The starting design is a nanobody directed at an Actinomycetes protein annotated as "plasmid stabilization system", possibly a single domain of it. All structures and binding outcomes here are predictions, with no laboratory measurement behind them.

Target sequence: MTYRLKYDLAAEAVHDAMPPAASERLSLALAAACEDPIGATEPYGEDDGVVRMLVTEHAIVVLLVGQVTKTLTVLQLSYTG

Starting design: DVQLVESGGGLVNPGGSLRLSCAASGRISSSYFMGWFRQAPGKEREFVVAITWGGYTVDAVSLEGRFTISRDNAKNTVYLQINSLRPEDTAVYYCASLSLERTPYPGDYILKIYWGQGTLVTVSS

Here is the predicted structure of the unmutated complex.
Amino acid sequence: MTYRLKYDLAAEAVHDAMPPAASERLSLALAAACEDPIGATEPYGEDDGVVRMLVTEHAIVVLLVGQVTKTLTVLQLSYTG
Amino acid sequence: DVQLVESGGGLVNPGGSLRLSCAASGRISSSYFMGWFRQAPGKEREFVVAITWGGYTVDAVSLEGRFTISRDNAKNTVYLQINSLRPEDTAVYYCASLSLERTPYPGDYILKIYWGQGTLVTVSS
């Protein structure tokens, strides 16, 4: 079941400002998470299936899984250089 | 539209290796990714590994790096190398193409995905 991807506006700005290679890798990781939100991510804190973490070589992302709405929301995005 | 044809599935012994192939044809945008998912009997389809057009990869953490994706741009083909096969790896393996497309709404994206028909990998127990 494919999820729609939404960003908090601050997080989108961070993604938009990333170098192209880092941005592309993050986009791949997010695309995988839209199709498999649990298998393509890790628990953020407690493993409740709702708040997830996604780590790439250059980014750390906190995600919210809205199972009813089928929406994956980027809540926070940190570019780690 | 994109057409994806997987091949290379079959029966293998535990500890063995297998290479799956996925040939892509049709209109292929440079902005989309290629990847592999799998579905074991009675389970939901799960992410295995994917690759960008530029060659960067992401894999599922739980698979411990046993699954490696590569691509041959001249043949428009991606490969999945599966090493140290375990009975738990028995599944139908699906090739997919993935693209995140921005909608007119701020911060809003849709995943476009095309699926292959799948190839069965059976690891004897």

Residues are numbered sequentially along each chain, not by an antibody scheme. The binder's CDR3 runs alongside the target strand from Arg4 to Tyr7, pairing backbone to backbone and forming salt bridges with the target's Arg4, Lys6 and nearby Glu12. CDR1, CDR2 and several framework residues cover the helical surface from target Glu24 to Glu35. The starting design is the first running best.

## Design 1: Y109F

Binder Tyr109 pairs with the backbone of target Leu5, rests against Leu5 and Tyr7, and hydrogen bonds to Glu12. With Y109F, predicted affinity is much lower. No reliable binding pose emerges. Phenylalanine lacks only the hydroxyl, which suggests that the bond to Glu12 is an important anchor.

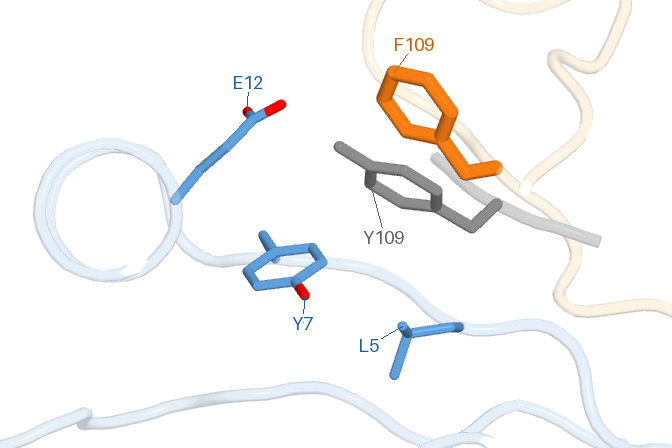
Y109F near target Leu5, Tyr7 and Glu12, with the old side chain in gray, the new one in orange and target residues in blue. In every panel, a dashed line is a polar contact in that particular model; the discussion ignores those that don't recur across predictions.

## Design 2: G107D

The backbone of binder Gly107 hydrogen bonds to the backbone of target Tyr7 and to Glu12. G107D is expected to hurt binding badly. The Tyr7 pairing survives and neighboring residues add contacts, but the Glu12 bond disappears. A side chain may fit poorly here, and this one also brings negative charge close to Glu12.

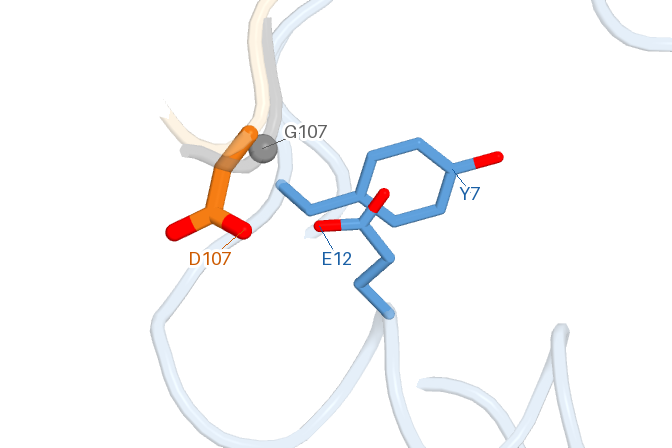
G107D beside target Tyr7 and Glu12.

## Design 3: D108T

Binder Asp108 lies against target Arg4 and forms salt bridges with Arg4 and Lys6. D108T brings a large predicted loss. The complex cannot be modelled with confidence, probably because neutral threonine cannot complement this basic patch.

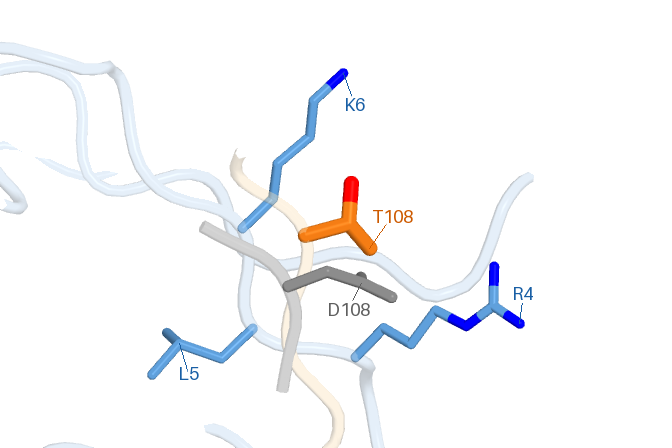
D108T with target Arg4, Leu5 and Lys6.

## Design 4: D108S

D108S puts a smaller, unbranched residue in place of the same aspartate facing target Arg4 and Lys6. The predicted effect is strongly negative. The pose is again uncertain, which points to the missing charge more than to threonine's branching.

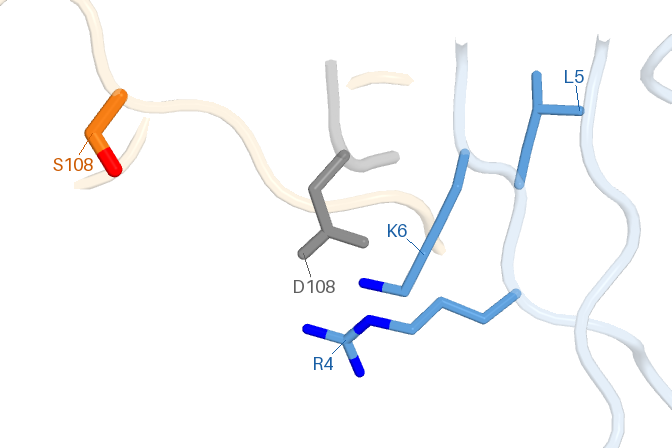
D108S laid onto the earlier design's pose, near target Arg4, Leu5 and Lys6.

## Design 5: T52S

Binder Thr52, in CDR2, touches target Glu24 and Leu28. T52S is expected to enhance affinity and becomes the running best. Ser52 gives up the Leu28 contact but hydrogen bonds to Glu24, while the binder's Gly54 backbone and Tyr56 also engage that glutamate. Removing the methyl group may let the loop settle around the carboxylate.

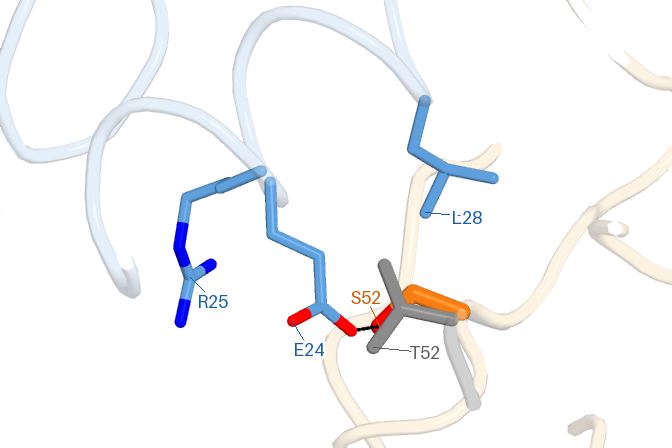
T52S with target Glu24, Arg25 and Leu28.

## Design 6: L98S

Binder Leu98, in CDR3, contacts target Ala31. L98S leaves predicted affinity essentially unchanged and is not carried forward. The serine only grazes Ala31, so the leucine's contact appears to contribute little.

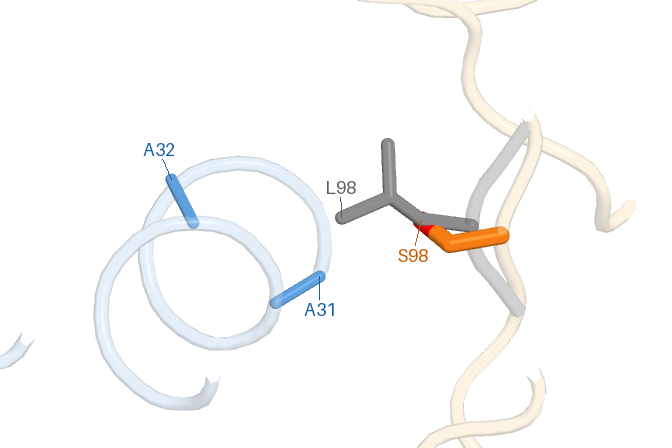
L98S near target Ala31 and Ala32.

## Design 7: L111R

Binder Leu111 sits against target Thr2, Ala31 and Cys34. Predicted affinity is far lower with L111R. No dependable pose is found. A long, charged side chain is probably hard to accommodate among these small, uncharged residues.

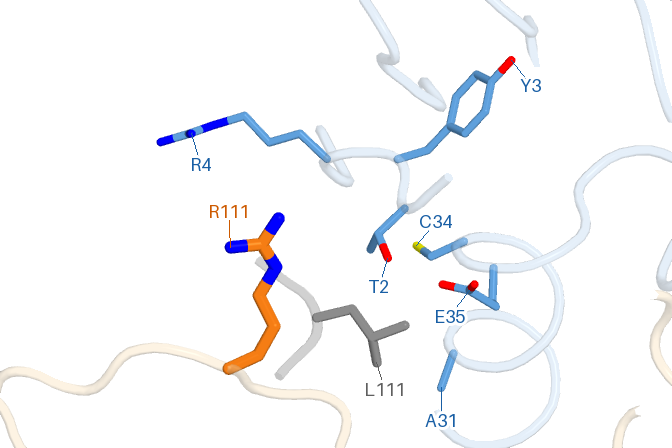
L111R overlaid on the earlier design's pose, with target Thr2, Ala31, Cys34 and their neighbors.

## Design 8: L100M

Binder Leu100 occupies a largely hydrophobic site between strand and helix, formed by target Leu5, Ser27, Leu30 and Ala31. L100M is expected to reduce affinity. Methionine keeps Leu5 and Ala31 and reaches Cys34, but loses Ser27 and Leu30. Its slender, flexible chain seems to fill the width of the site less well.

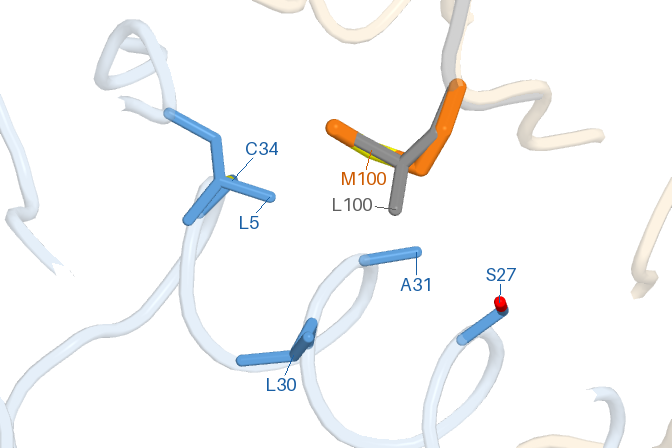
L100M among target Leu5, Ser27, Leu30, Ala31 and Cys34.

## Design 9: S52N

In the running best, binder Ser52 touches and hydrogen bonds to target Glu24. The result of S52N is a large predicted loss. The model cannot place the binder with confidence. Asparagine can also donate hydrogen bonds, so the likely problem is size, consistent with serine being favored over threonine.

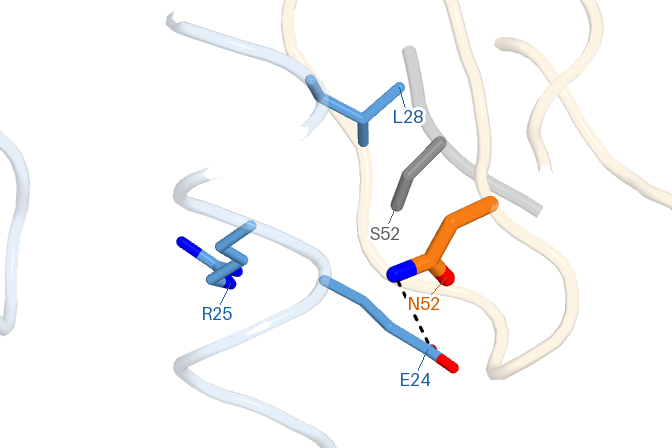
S52N near target Glu24, Arg25 and Leu28.

## Design 10: D108S

D108S is now made in the design carrying Ser52, where binder Asp108 still bridges to target Arg4 and Lys6. It is expected to hurt severely here too. No convincing pose results, so the CDR2 change apparently cannot offset the missing charge.

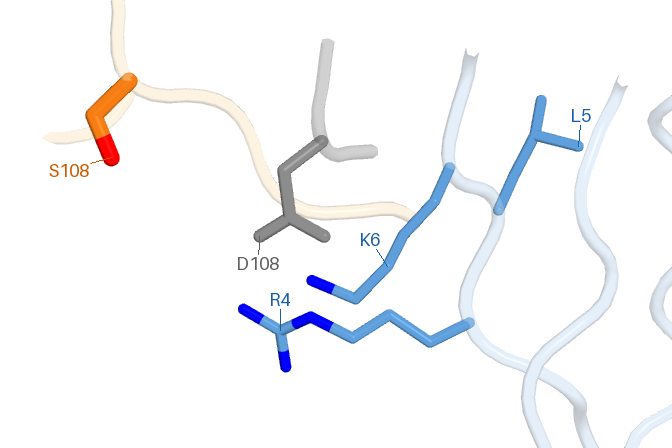
D108S placed on the earlier design's pose, beside target Arg4, Leu5 and Lys6.

## Design 11: A50N

Binder Ala50, in CDR2, rests on target Leu28. For A50N, the predicted effect is sharply negative. The binding mode is left unresolved. A larger, polar amide probably crowds the leucine, which offers it no side-chain hydrogen bond.

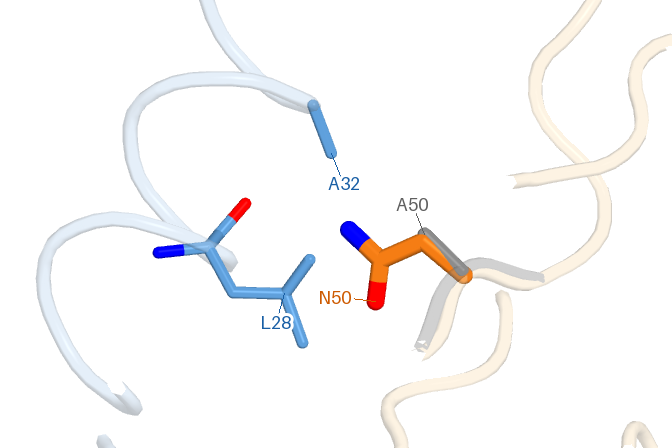
A50N superposed on the earlier design's pose, near target Leu28 and Ala32.

## Design 12: G107A

G107A adds a methyl group to the binder glycine whose backbone bonds to target Tyr7 and Glu12. Predicted affinity falls steeply. Alanine keeps the Tyr7 pairing and touches that residue, but loses the Glu12 bond, as aspartate does. Charge therefore cannot be the whole explanation at this position, and the loop probably needs glycine's small size or backbone freedom.

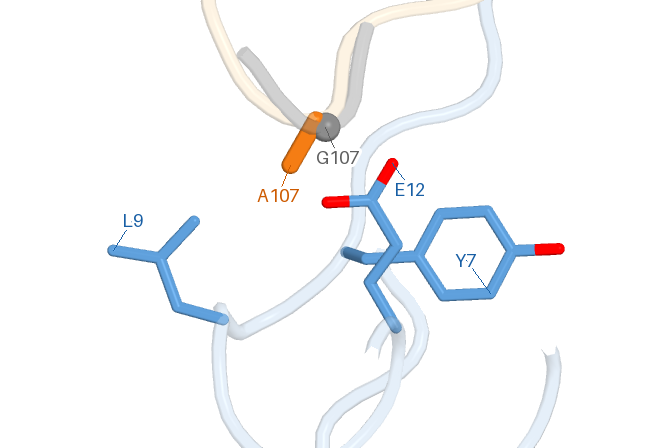
G107A with target Tyr7, Leu9 and Glu12.

## Design 13: G54R

Binder Gly54, in CDR2, hydrogen bonds to target Glu24 through its backbone. G54R gives a predicted gain and joins T52S in the running best. Arginine retains that bond, lies against Glu24 and forms a salt bridge with it. This position evidently has room for a side chain, and the added charge pairing is the likely benefit.

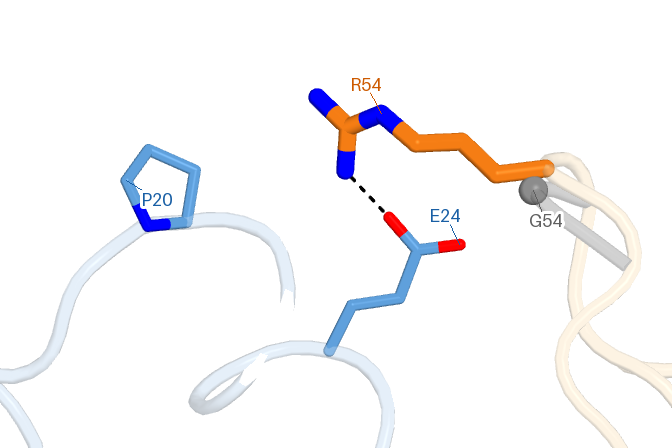
G54R beside target Pro20 and Glu24.

## Design 14: R102F

In the running best, binder Arg102 forms salt bridges with target Glu12 and Asp16. R102F is expected to reduce affinity greatly. There is no trustworthy pose, presumably because a nonpolar ring leaves this acidic patch without its positive partner.

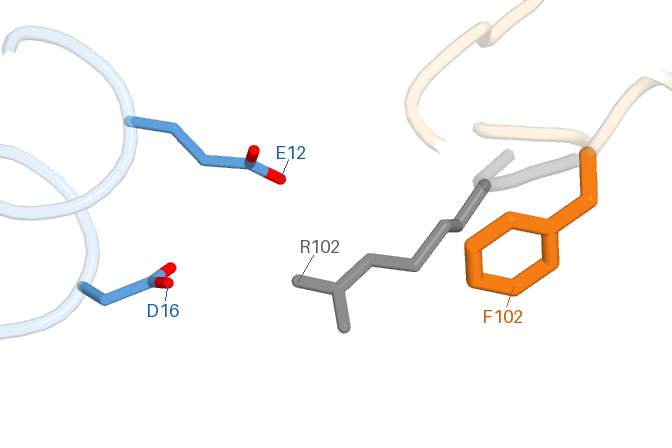
R102F near target Glu12 and Asp16.

## Design 15: D108L

Binder Asp108 at this stage contacts target Arg4 and forms a salt bridge with it. With D108L, the predicted loss is large. The pose is once more unreliable. Leucine resembles aspartate in shape, yet fares as poorly as serine and threonine, which reinforces the case for a negative charge.

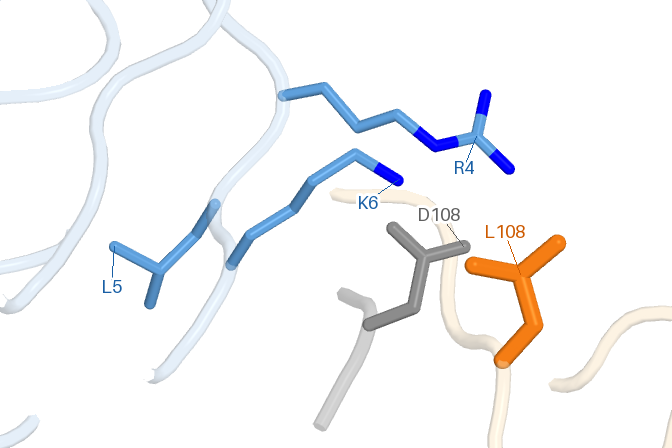
D108L laid over the earlier design's pose, with target Arg4, Leu5 and Lys6.

## Design 16: P106L

Binder Pro106, in CDR3, makes only glancing contact with target Glu12. Predicted affinity is much lower after P106L. The binder has no well-defined placement, and so slight a contact does not explain the loss. Proline may hold the loop in the shape needed for strand pairing.

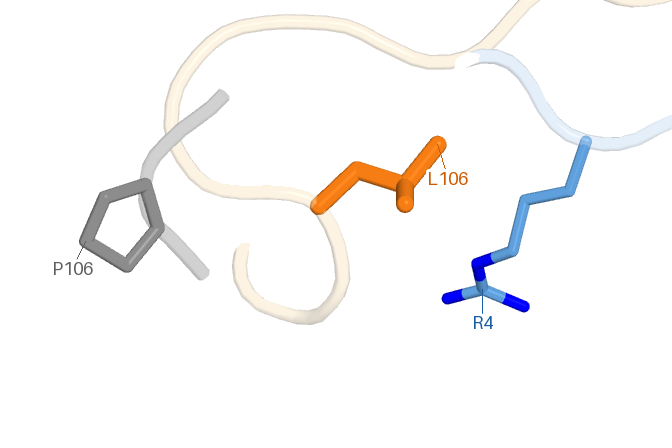
P106L overlaid on the earlier design's pose, with target Arg4.

## Design 17: L100W

L100W places a large aromatic ring where binder Leu100 meets target Leu5, Ser27, Leu30 and Ala31. The predicted effect is positive, and this design becomes the running best. Tryptophan contacts Leu5, Leu30, Ala31 and Cys34 and hydrogen bonds to the backbone of Ser27. Elsewhere, binder Arg54 reaches Pro20 and Ala21, and binder Phe47 trades Asp36 and Ala40 for Glu35. The broad indole probably succeeds by spanning the site more fully than leucine or methionine while adding a hydrogen bond donor.

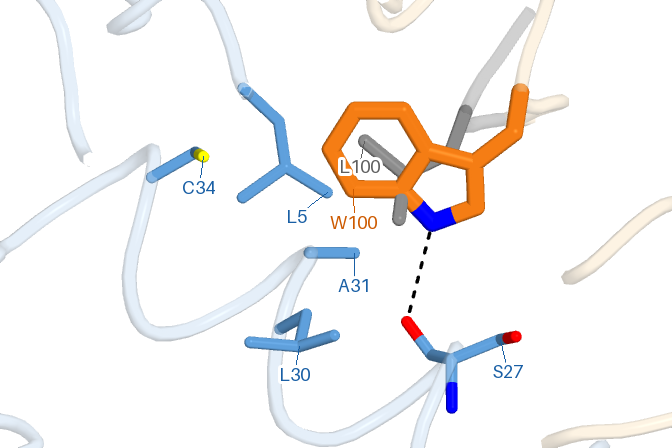
L100W among target Leu5, Ser27, Leu30, Ala31 and Cys34.

## The final design

The best design overall carries T52S, G54R and L100W. Its predicted affinity is much higher than that of the starting design, and its interface is modelled with confidence.

Final design: DVQLVESGGGLVNPGGSLRLSCAASGRISSSYFMGWFRQAPGKEREFVVAISWRGYTVDAVSLEGRFTISRDNAKNTVYLQINSLRPEDTAVYYCASLSWERTPYPGDYILKIYWGQGTLVTVSS

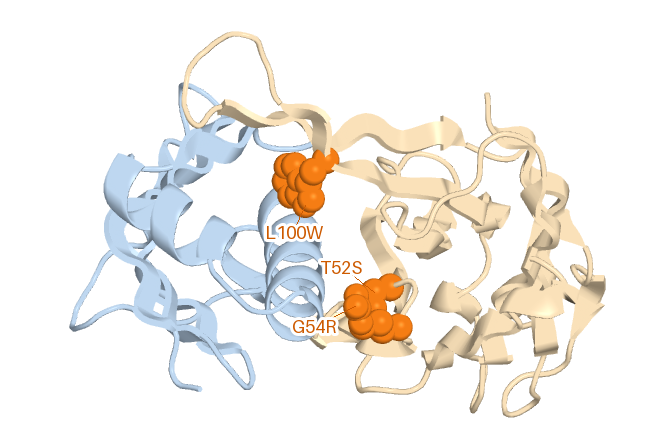
The whole final complex, with the target in pale blue, the binder in pale orange and the side chains that differ from the start as orange spheres.

## What the target wants from a binder

Along the target strand, the predictions favor keeping CDR3 intact. Binder Gly107 and Tyr109 supply the backbone pairing, Pro106 probably shapes the loop, and Asp108 supplies negative charge opposite target Arg4 and Lys6. Target Glu12 is best met by binder Arg102 and the hydroxyl of Tyr109.

Between strand and helix, the predictions favor tryptophan at binder position 100, with leucine retained at 111. At target Glu24, they favor a small hydroxyl side chain at position 52 and arginine at 54, while Ala50 suits the neighboring target Leu28. Position 98 tolerates either leucine or serine.

The substitutions to avoid, by these predictions, are those that remove the charge at 102 or 108, the hydroxyl at 109 or the proline at 106, or that add a side chain at 107. Asparagine at 50 or 52, methionine at 100 and arginine at 111 are also expected to weaken binding.